# Substitutions in a minibinder against a bacterial UspA domain-containing protein

The surface that the binder covered on this UspA domain-containing protein had two main parts: the exposed edge of a β-strand and, beside it, a helix bearing both hydrophobic and acidic side chains. The binder had 65 residues, forming three strands and a helix. All structures and changes in binding described here were computed, not measured in the lab.

Target sequence: MKYQKILLAYNGSEDGKRALVECGELANFLGAETHLLAVASMPPSLFLTEGFVPEELLEEEKKRTQAVLDEGIRALREKGFNATGHLAVGEPVEEICRLAKELSCDLIVVGHNQNTSFAARWWKGSVGATLSDYAPCSLLIALSHA

Starting binder: MEVEIERISPNEVLIIFRGDDGRQLDLSLKAESEEELEELAREAKRVFIRILRRYEEEEEEEARQ

Backbone model:
Amino acid sequence: MKYQKILLAYNGSEDGKRALVECGELANFLGAETHLLAVASMPPSLFLTEGFVPEELLEEEKKRTQAVLDEGIRALREKGFNATGHLAVGEPVEEICRLAKELSCDLIVVGHNQNTSFAARWWKGSVGATLSDYAPCSLLIALSHA
Amino acid sequence: MEVEIERISPNEVLIIFRGDDGRQLDLSLKAESEEELEELAREAKRVFIRILRRYEEEEEEEARQ
């Protein structure tokens, strides 16, 4: 079976940039349709202070996230790949899984910086472990090791 | 290149790919049956080993320049 529709979660970090490069190579190798997601999220503590998220602060986060998304689309295009961009507001794991279901993606790709053993540890306490529990499809985690 | 495989459940396997350049890919495969899962794992190993080897070749070329 061949992966046909890939969802990459991109946040502009170095780990995210490495995942973006790997997703581009994977998509090219597989001939897959690529979707790029950036999630605008606000820390929960902000809600405790105000009772709601100030509109200006949310709009600033959306603008920053849109710039991250535009950067990722451009980087993929420079490697000869097209990707459909998506901006979401919310908790990253929830939004990644929601969009993957909505689009019927075959593979989710994320970047993560981890320097420890994989099988016994990473599935128990990392973002990757949470995504593995809830992902509606296969999950690829691109790890950089210093 | 090292490849490690761990069965998580009858419908899920974890495959870990470690390149000689320190790059690592963790792949969680999910399938409806054990037979489908074994076939997916075989295909995934073939594809991702090739991808990591291409990255290693590109890293060597850049280092020479």

The binder's third strand paired with the target's through backbone hydrogen bonds to target L139, I141 and L143, while its helix lay against target E22, E25, L26 and F29. Each candidate was built on, and compared with, the best design so far, called the template.

## L25F

Binder L25, on the third strand, packed against target A142. With L25F, the binder was predicted to associate about as readily as the template. The ring also reached target E22 and L140, but contacts with target S132 and W123 disappeared elsewhere, perhaps offsetting the gain.

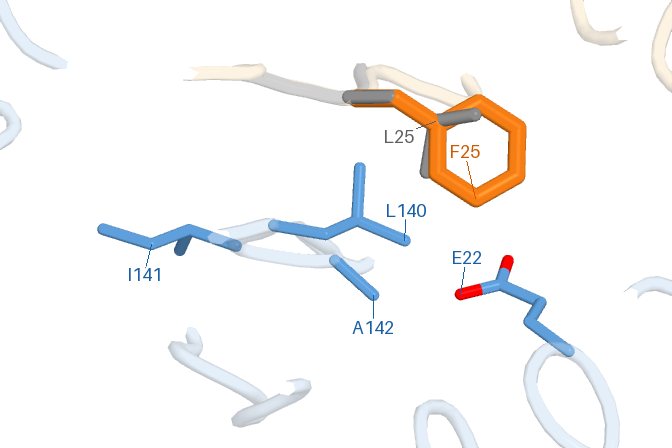
L25F near target E22, L140 and A142, with the old side chain gray, the new one orange and target residues blue. In every panel, a dashed line is a polar contact in that particular model; the description keeps to bonds found in a majority of the models.

## E6Y and L14A

Binder E6 grazed target A119, and binder L14 rested on target W123. This variant was predicted to bind much like the template. The tyrosine only brushed target W123 and the alanine met target W122, while binder R54 lost its salt bridge to target E25. A large side chain at 14 seemed dispensable here.

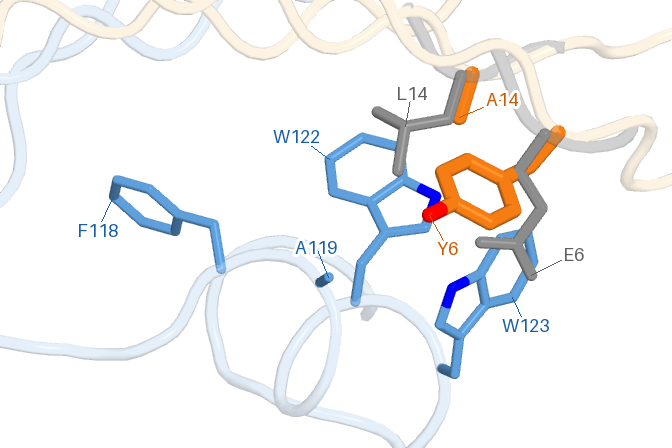
E6Y and L14A beside target A119, W122 and W123.

## L27E and S28P

Binder L27 packed on target L140, and the backbone of binder S28 bonded to target L139. With both substitutions, predicted association was strongly disfavored relative to the template. No reliable pose emerged. Glutamate would put charge against a hydrophobic surface, and proline lacks the amide hydrogen used in strand pairing, so either could have been responsible.

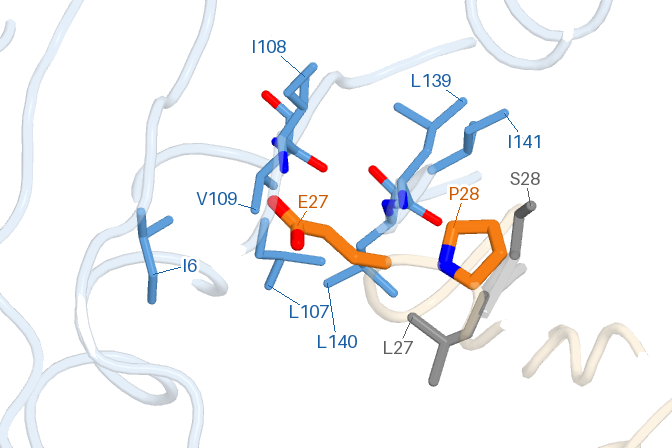
L27E and S28P, laid onto the template's pose, near target L139, L140 and I141.

## L29M

Binder L29 lay just within reach of target Y3 and S138. Modelling said that L29M left the interface about as strong. Methionine settled against target Y3, while binder E12 lost its hydrogen bond to target S132. One flexible hydrophobic group apparently served as well as another.

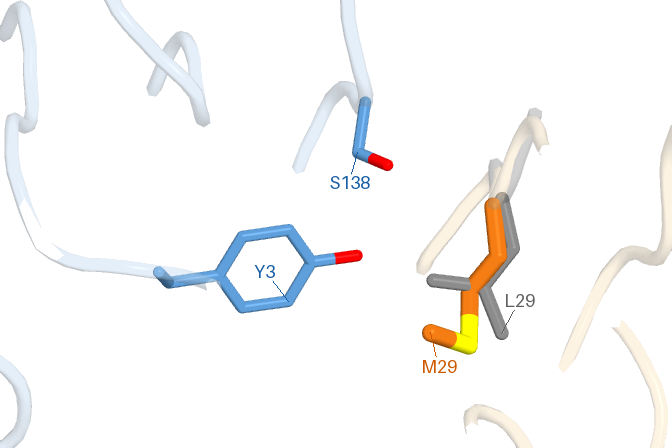
L29M with target Y3 and S138.

## S28E

Binder S28 paired with target L139 through its backbone. The S28E variant was expected to associate as readily as the template. Glutamate kept that pairing and bonded to target S132, which binder E12 released, so the net effect may have been an exchange of partners.

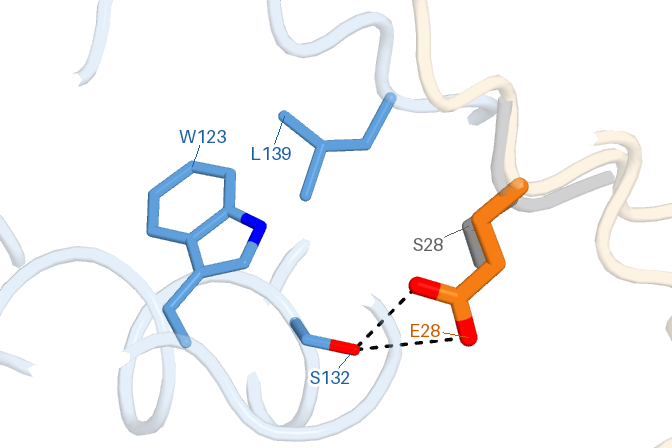
S28E with target W123, S132 and L139.

## L14P and L27M

Binder L14 and L27 touched target W123 and L140, respectively. This variant was predicted to be a far weaker binder than the template, and it could not be placed with confidence. Proline may have disrupted the binder's second strand, although the methionine was not tested alone.

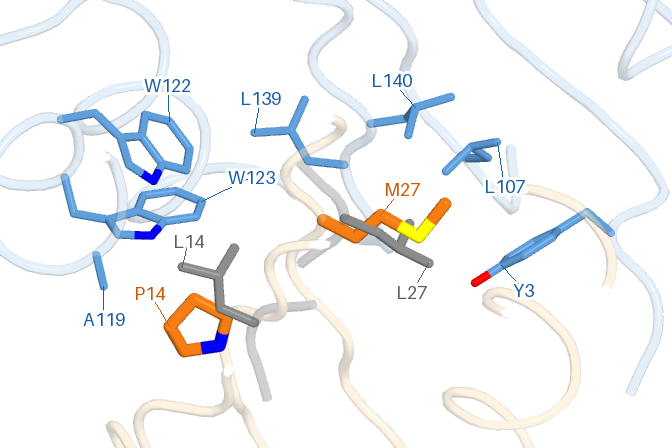
L14P and L27M, laid onto the template's pose, near target W122, W123 and L140.

## R18E

Binder R18, on the second strand, had no lasting target contact. For the binder carrying R18E, computed association was on par with the template. Glutamate found no partner either, probably explaining why reversing the charge mattered so little.

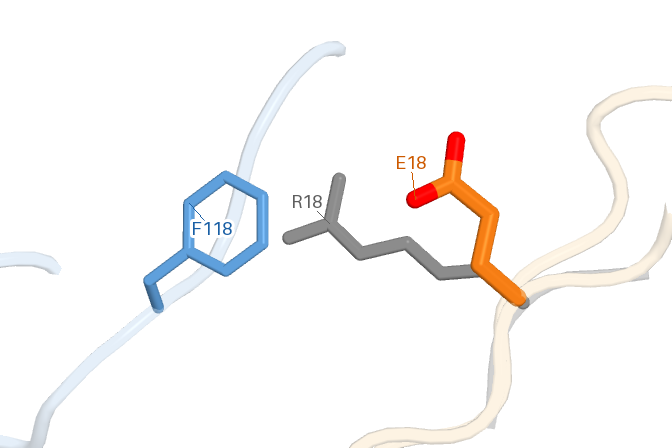
R18E with target F118.

## E4Q

Binder E4, on the first strand, also lacked a steady partner. In the model, E4Q left interface strength essentially unchanged. Glutamine stayed unengaged, suggesting that this charge contributed little, and the bond from binder E12 to target S132 lapsed.

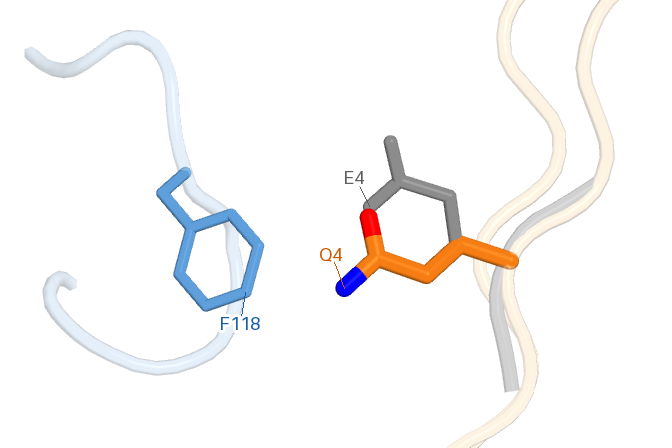
E4Q with target F118.

## L40V

Binder L40, in the helix, did not consistently touch the target. The L40V variant was predicted to associate about as readily as the template. Valine met target K2, but contacts with target S132 and W123 were lost, possibly cancelling any benefit.

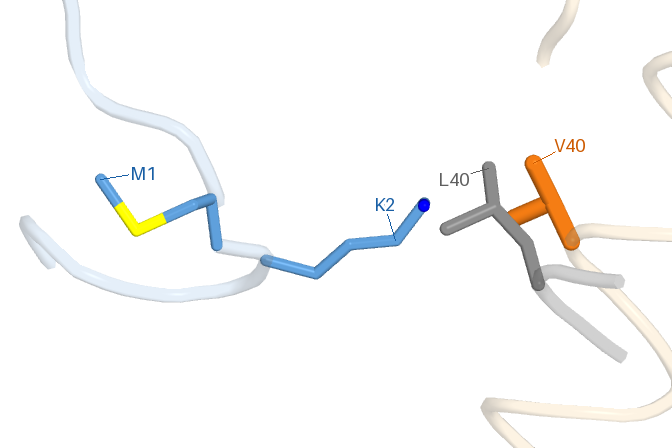
L40V beside target M1 and K2.

## I16V and S28Q

Binder I16 made no regular contact, while binder S28 held the backbone of target L139. Predicted binding was no different from the template's. Valine remained unengaged, and glutamine kept the pairing and bonded to target S132. Binder E12 and L14 lost their contacts, again suggesting a trade.

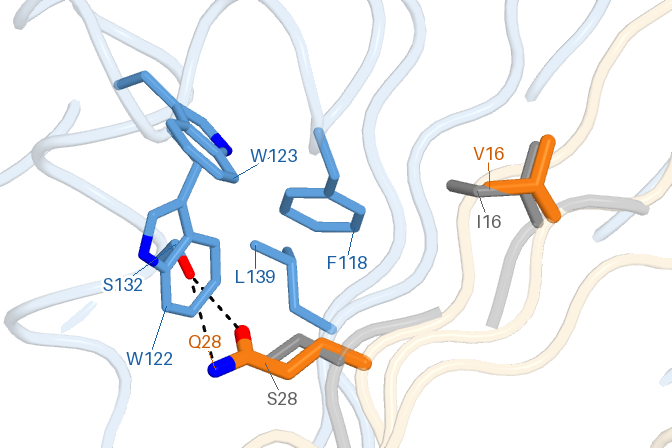
I16V and S28Q near target W122, W123, S132 and L139.

## L40F and V47A

In the binder's helix, L40 had no steady partner and V47 packed on target F29. With both substitutions, modelled association was level with the template's. Phenylalanine reached target K2 and alanine still touched target F29, though the salt bridge to target E25 disappeared. Neither position seemed to demand an exact size.

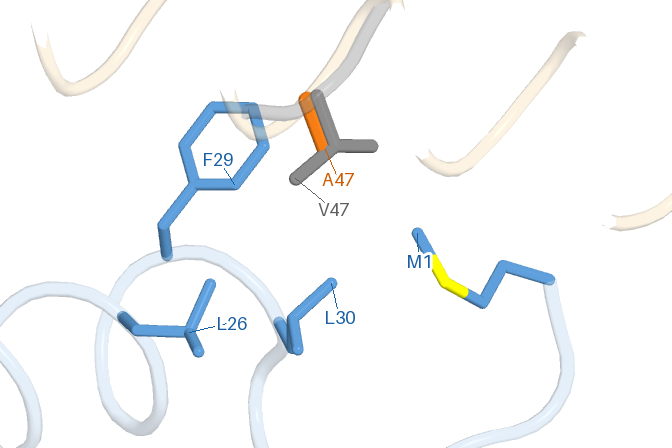
V47A facing target L26, F29 and L30.

## I51F

Binder I51, further along the helix, packed on target L26. Modelling indicated that I51F strengthened the interface, and this candidate became the template. Phenylalanine spanned target E25, L26 and F29, while binder F48 gained target Y3 and binder R54 gained target F29. The broad ring probably covered the target's helix more completely, outweighing contacts lost around target W123 and A135.

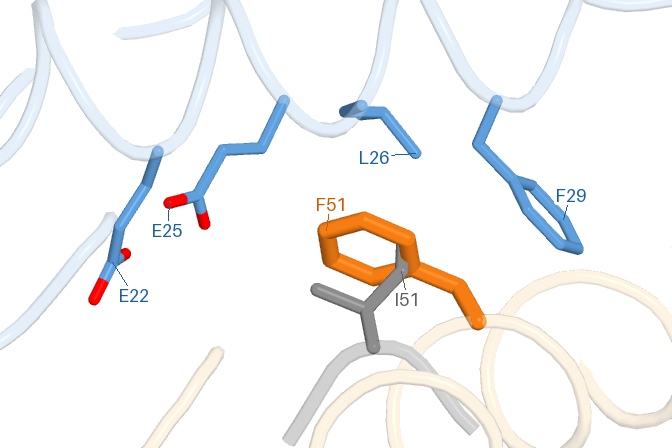
I51F against target E22, E25, L26 and F29.

## E12R and E43Y

Binder E12 now only skimmed target S132, and binder E43 had no stable contact. The double variant was predicted to associate more readily than the template and replaced it. Arginine bonded to target S132 and formed a salt bridge with target D133. Tyrosine packed on target K2 and Y3 and bonded to the backbone of that lysine. Either the complementary charge or the added packing could have helped.

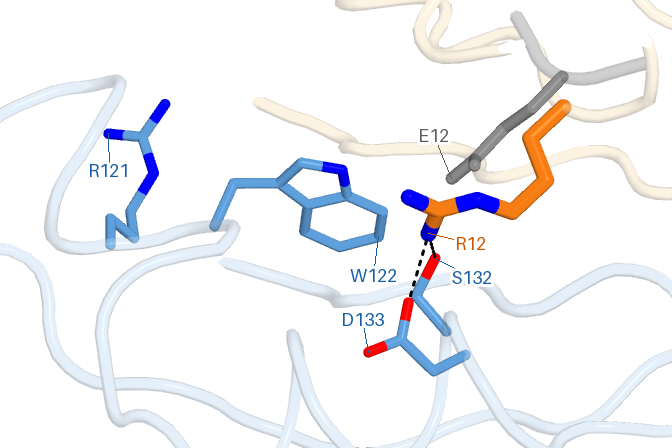
E12R near target S132 and D133.

## E6S, L14Q and K30E

Binder E6 was unengaged, binder L14 packed on target W122 and W123, and binder K30 bonded to the backbone of target D133. This variant was predicted to be a much weaker binder than the template. The pose changed: serine and glutamine made no steady contacts, and glutamate bonded to target S132 and paired with target L139, suggesting a slipped strand. Lost hydrophobic packing and a negative charge near backbone carbonyls were both plausible causes.

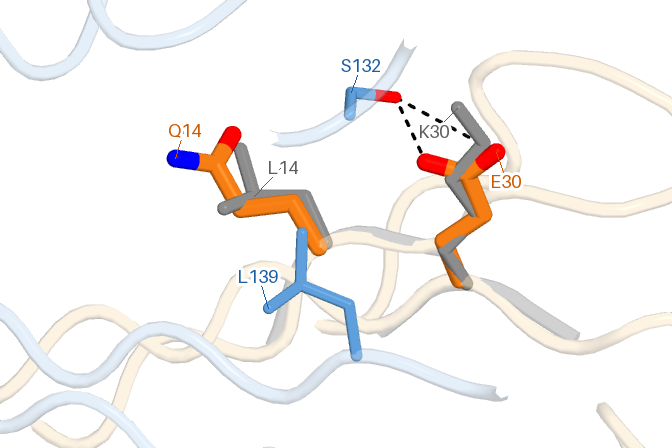
K30E and L14Q with target S132 and L139, the old binder laid onto the new pose.

## Q24R and S28D

Binder Q24 paired with and packed on target L143. Binder S28 paired with target L139 and now also touched target W122 and S132. With both substitutions, predicted association was favored over the template, so they were carried forward. Arginine retained the glutamine's contacts, whereas aspartate kept only the backbone pairing. Binder K30 gained contacts with target S132, C137 and S138, which may have secured that end of the strand, although neither substitution could be credited alone.

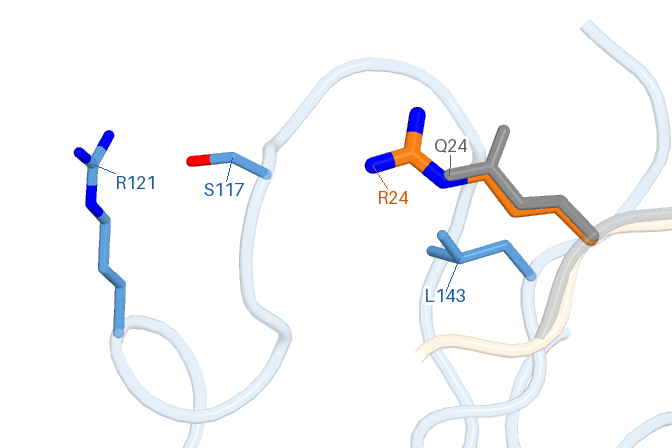
Q24R with target S117, R121 and L143.

## E6R, D26L and F48L

Binder E6 had no steady partner, binder D26 paired with target I141, and binder F48 packed on target Y3, L26 and L140. The model suggested that these substitutions greatly weakened the interface. Arginine stayed unengaged. Leucine at 26 kept the pairing and packed on target W123 and I141, but leucine at 48 reached only target L26. Binder K30 also released target C137 and S138. Losing a ring that bridged the target's helix and strand may have been costly.

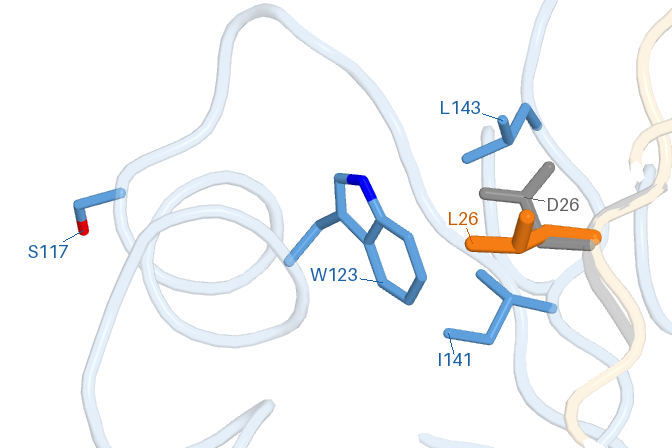
D26L near target W123, I141 and L143.

## E6R, I8V and D21L

Binder E6 and I8 lacked steady contacts, and binder D21, in a loop, grazed target H145. This variant was predicted to associate more readily and became the template. The substituted residues gained no contacts. Elsewhere, binder L40 met target Y3, binder Y55 packed on target E22, and binder E58 approached the like-charged target E25. These shifts did not clearly explain the improvement.

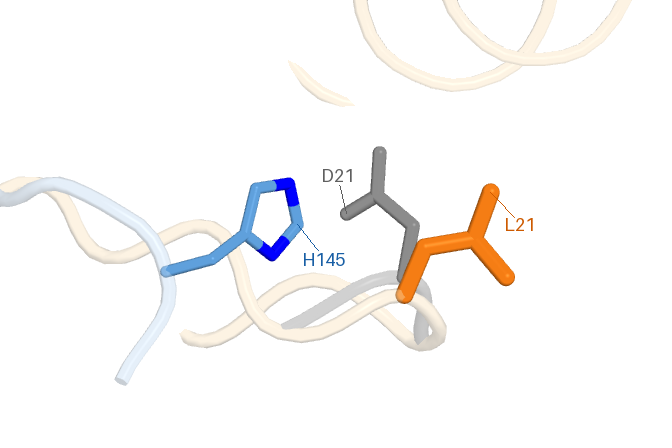
D21L beside target H145.

## I5V and D26L

Binder I5 made no consistent contact, and binder D26 paired with target I141. This variant was predicted to be a weaker binder than the template and was not kept. Valine stayed unengaged, while leucine kept the pairing and added packing on target I141. However, binder K30 again released target C137 and S138, and binder V47 lost target L30. D26L may therefore have unsettled neighboring contacts, though it was never tested alone.

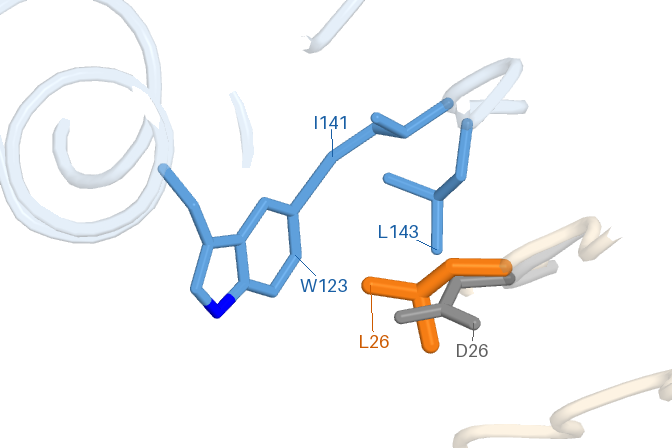
D26L with target W123, I141 and L143.

## What this target wanted

The best design carried E6R, I8V, E12R, D21L, Q24R, S28D, E43Y and I51F, and was predicted to bind far better than the starting binder.

Final binder: MEVEIRRVSPNRVLIIFRGDLGRRLDLDLKAESEEELEELARYAKRVFIRFLRRYEEEEEEEARQ

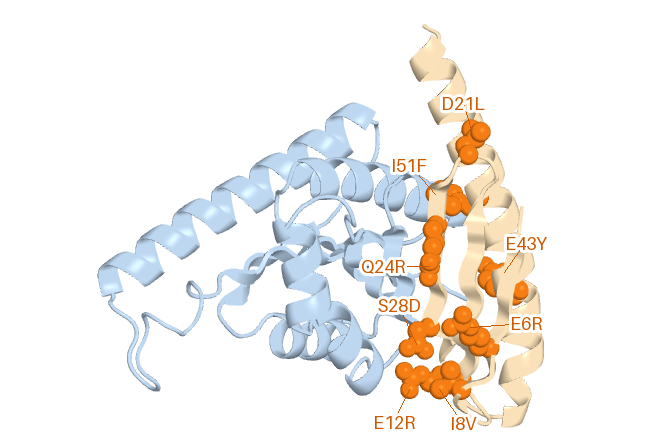
The final complex, with the target pale blue, the binder pale orange and the side chains that differ from the start as orange spheres.

The predictions favored an unbroken binder strand, with positions 24, 26 and 28 paired to target L143, I141 and L139, and hydrophobic residues at 25 and 27 covering target A142 and L140. Position 28 accepted several polar side chains, and lysine at 30 held the backbone around target S132 to S138.

On the binder's helix, they favored aromatic rings: F51 across target E22, E25, L26 and F29, the only gain traced to a single substitution, and F48 reaching target Y3, L26 and L140. Arginine at binder position 12, near target S132 and D133, and tyrosine at 43, against target K2, were favored as a pair.

The predictions argued against proline in the binder's strands, acidic residues at 27 or 30, leucine at 26 or 48, and glutamine at 14, although each was tried only alongside other substitutions.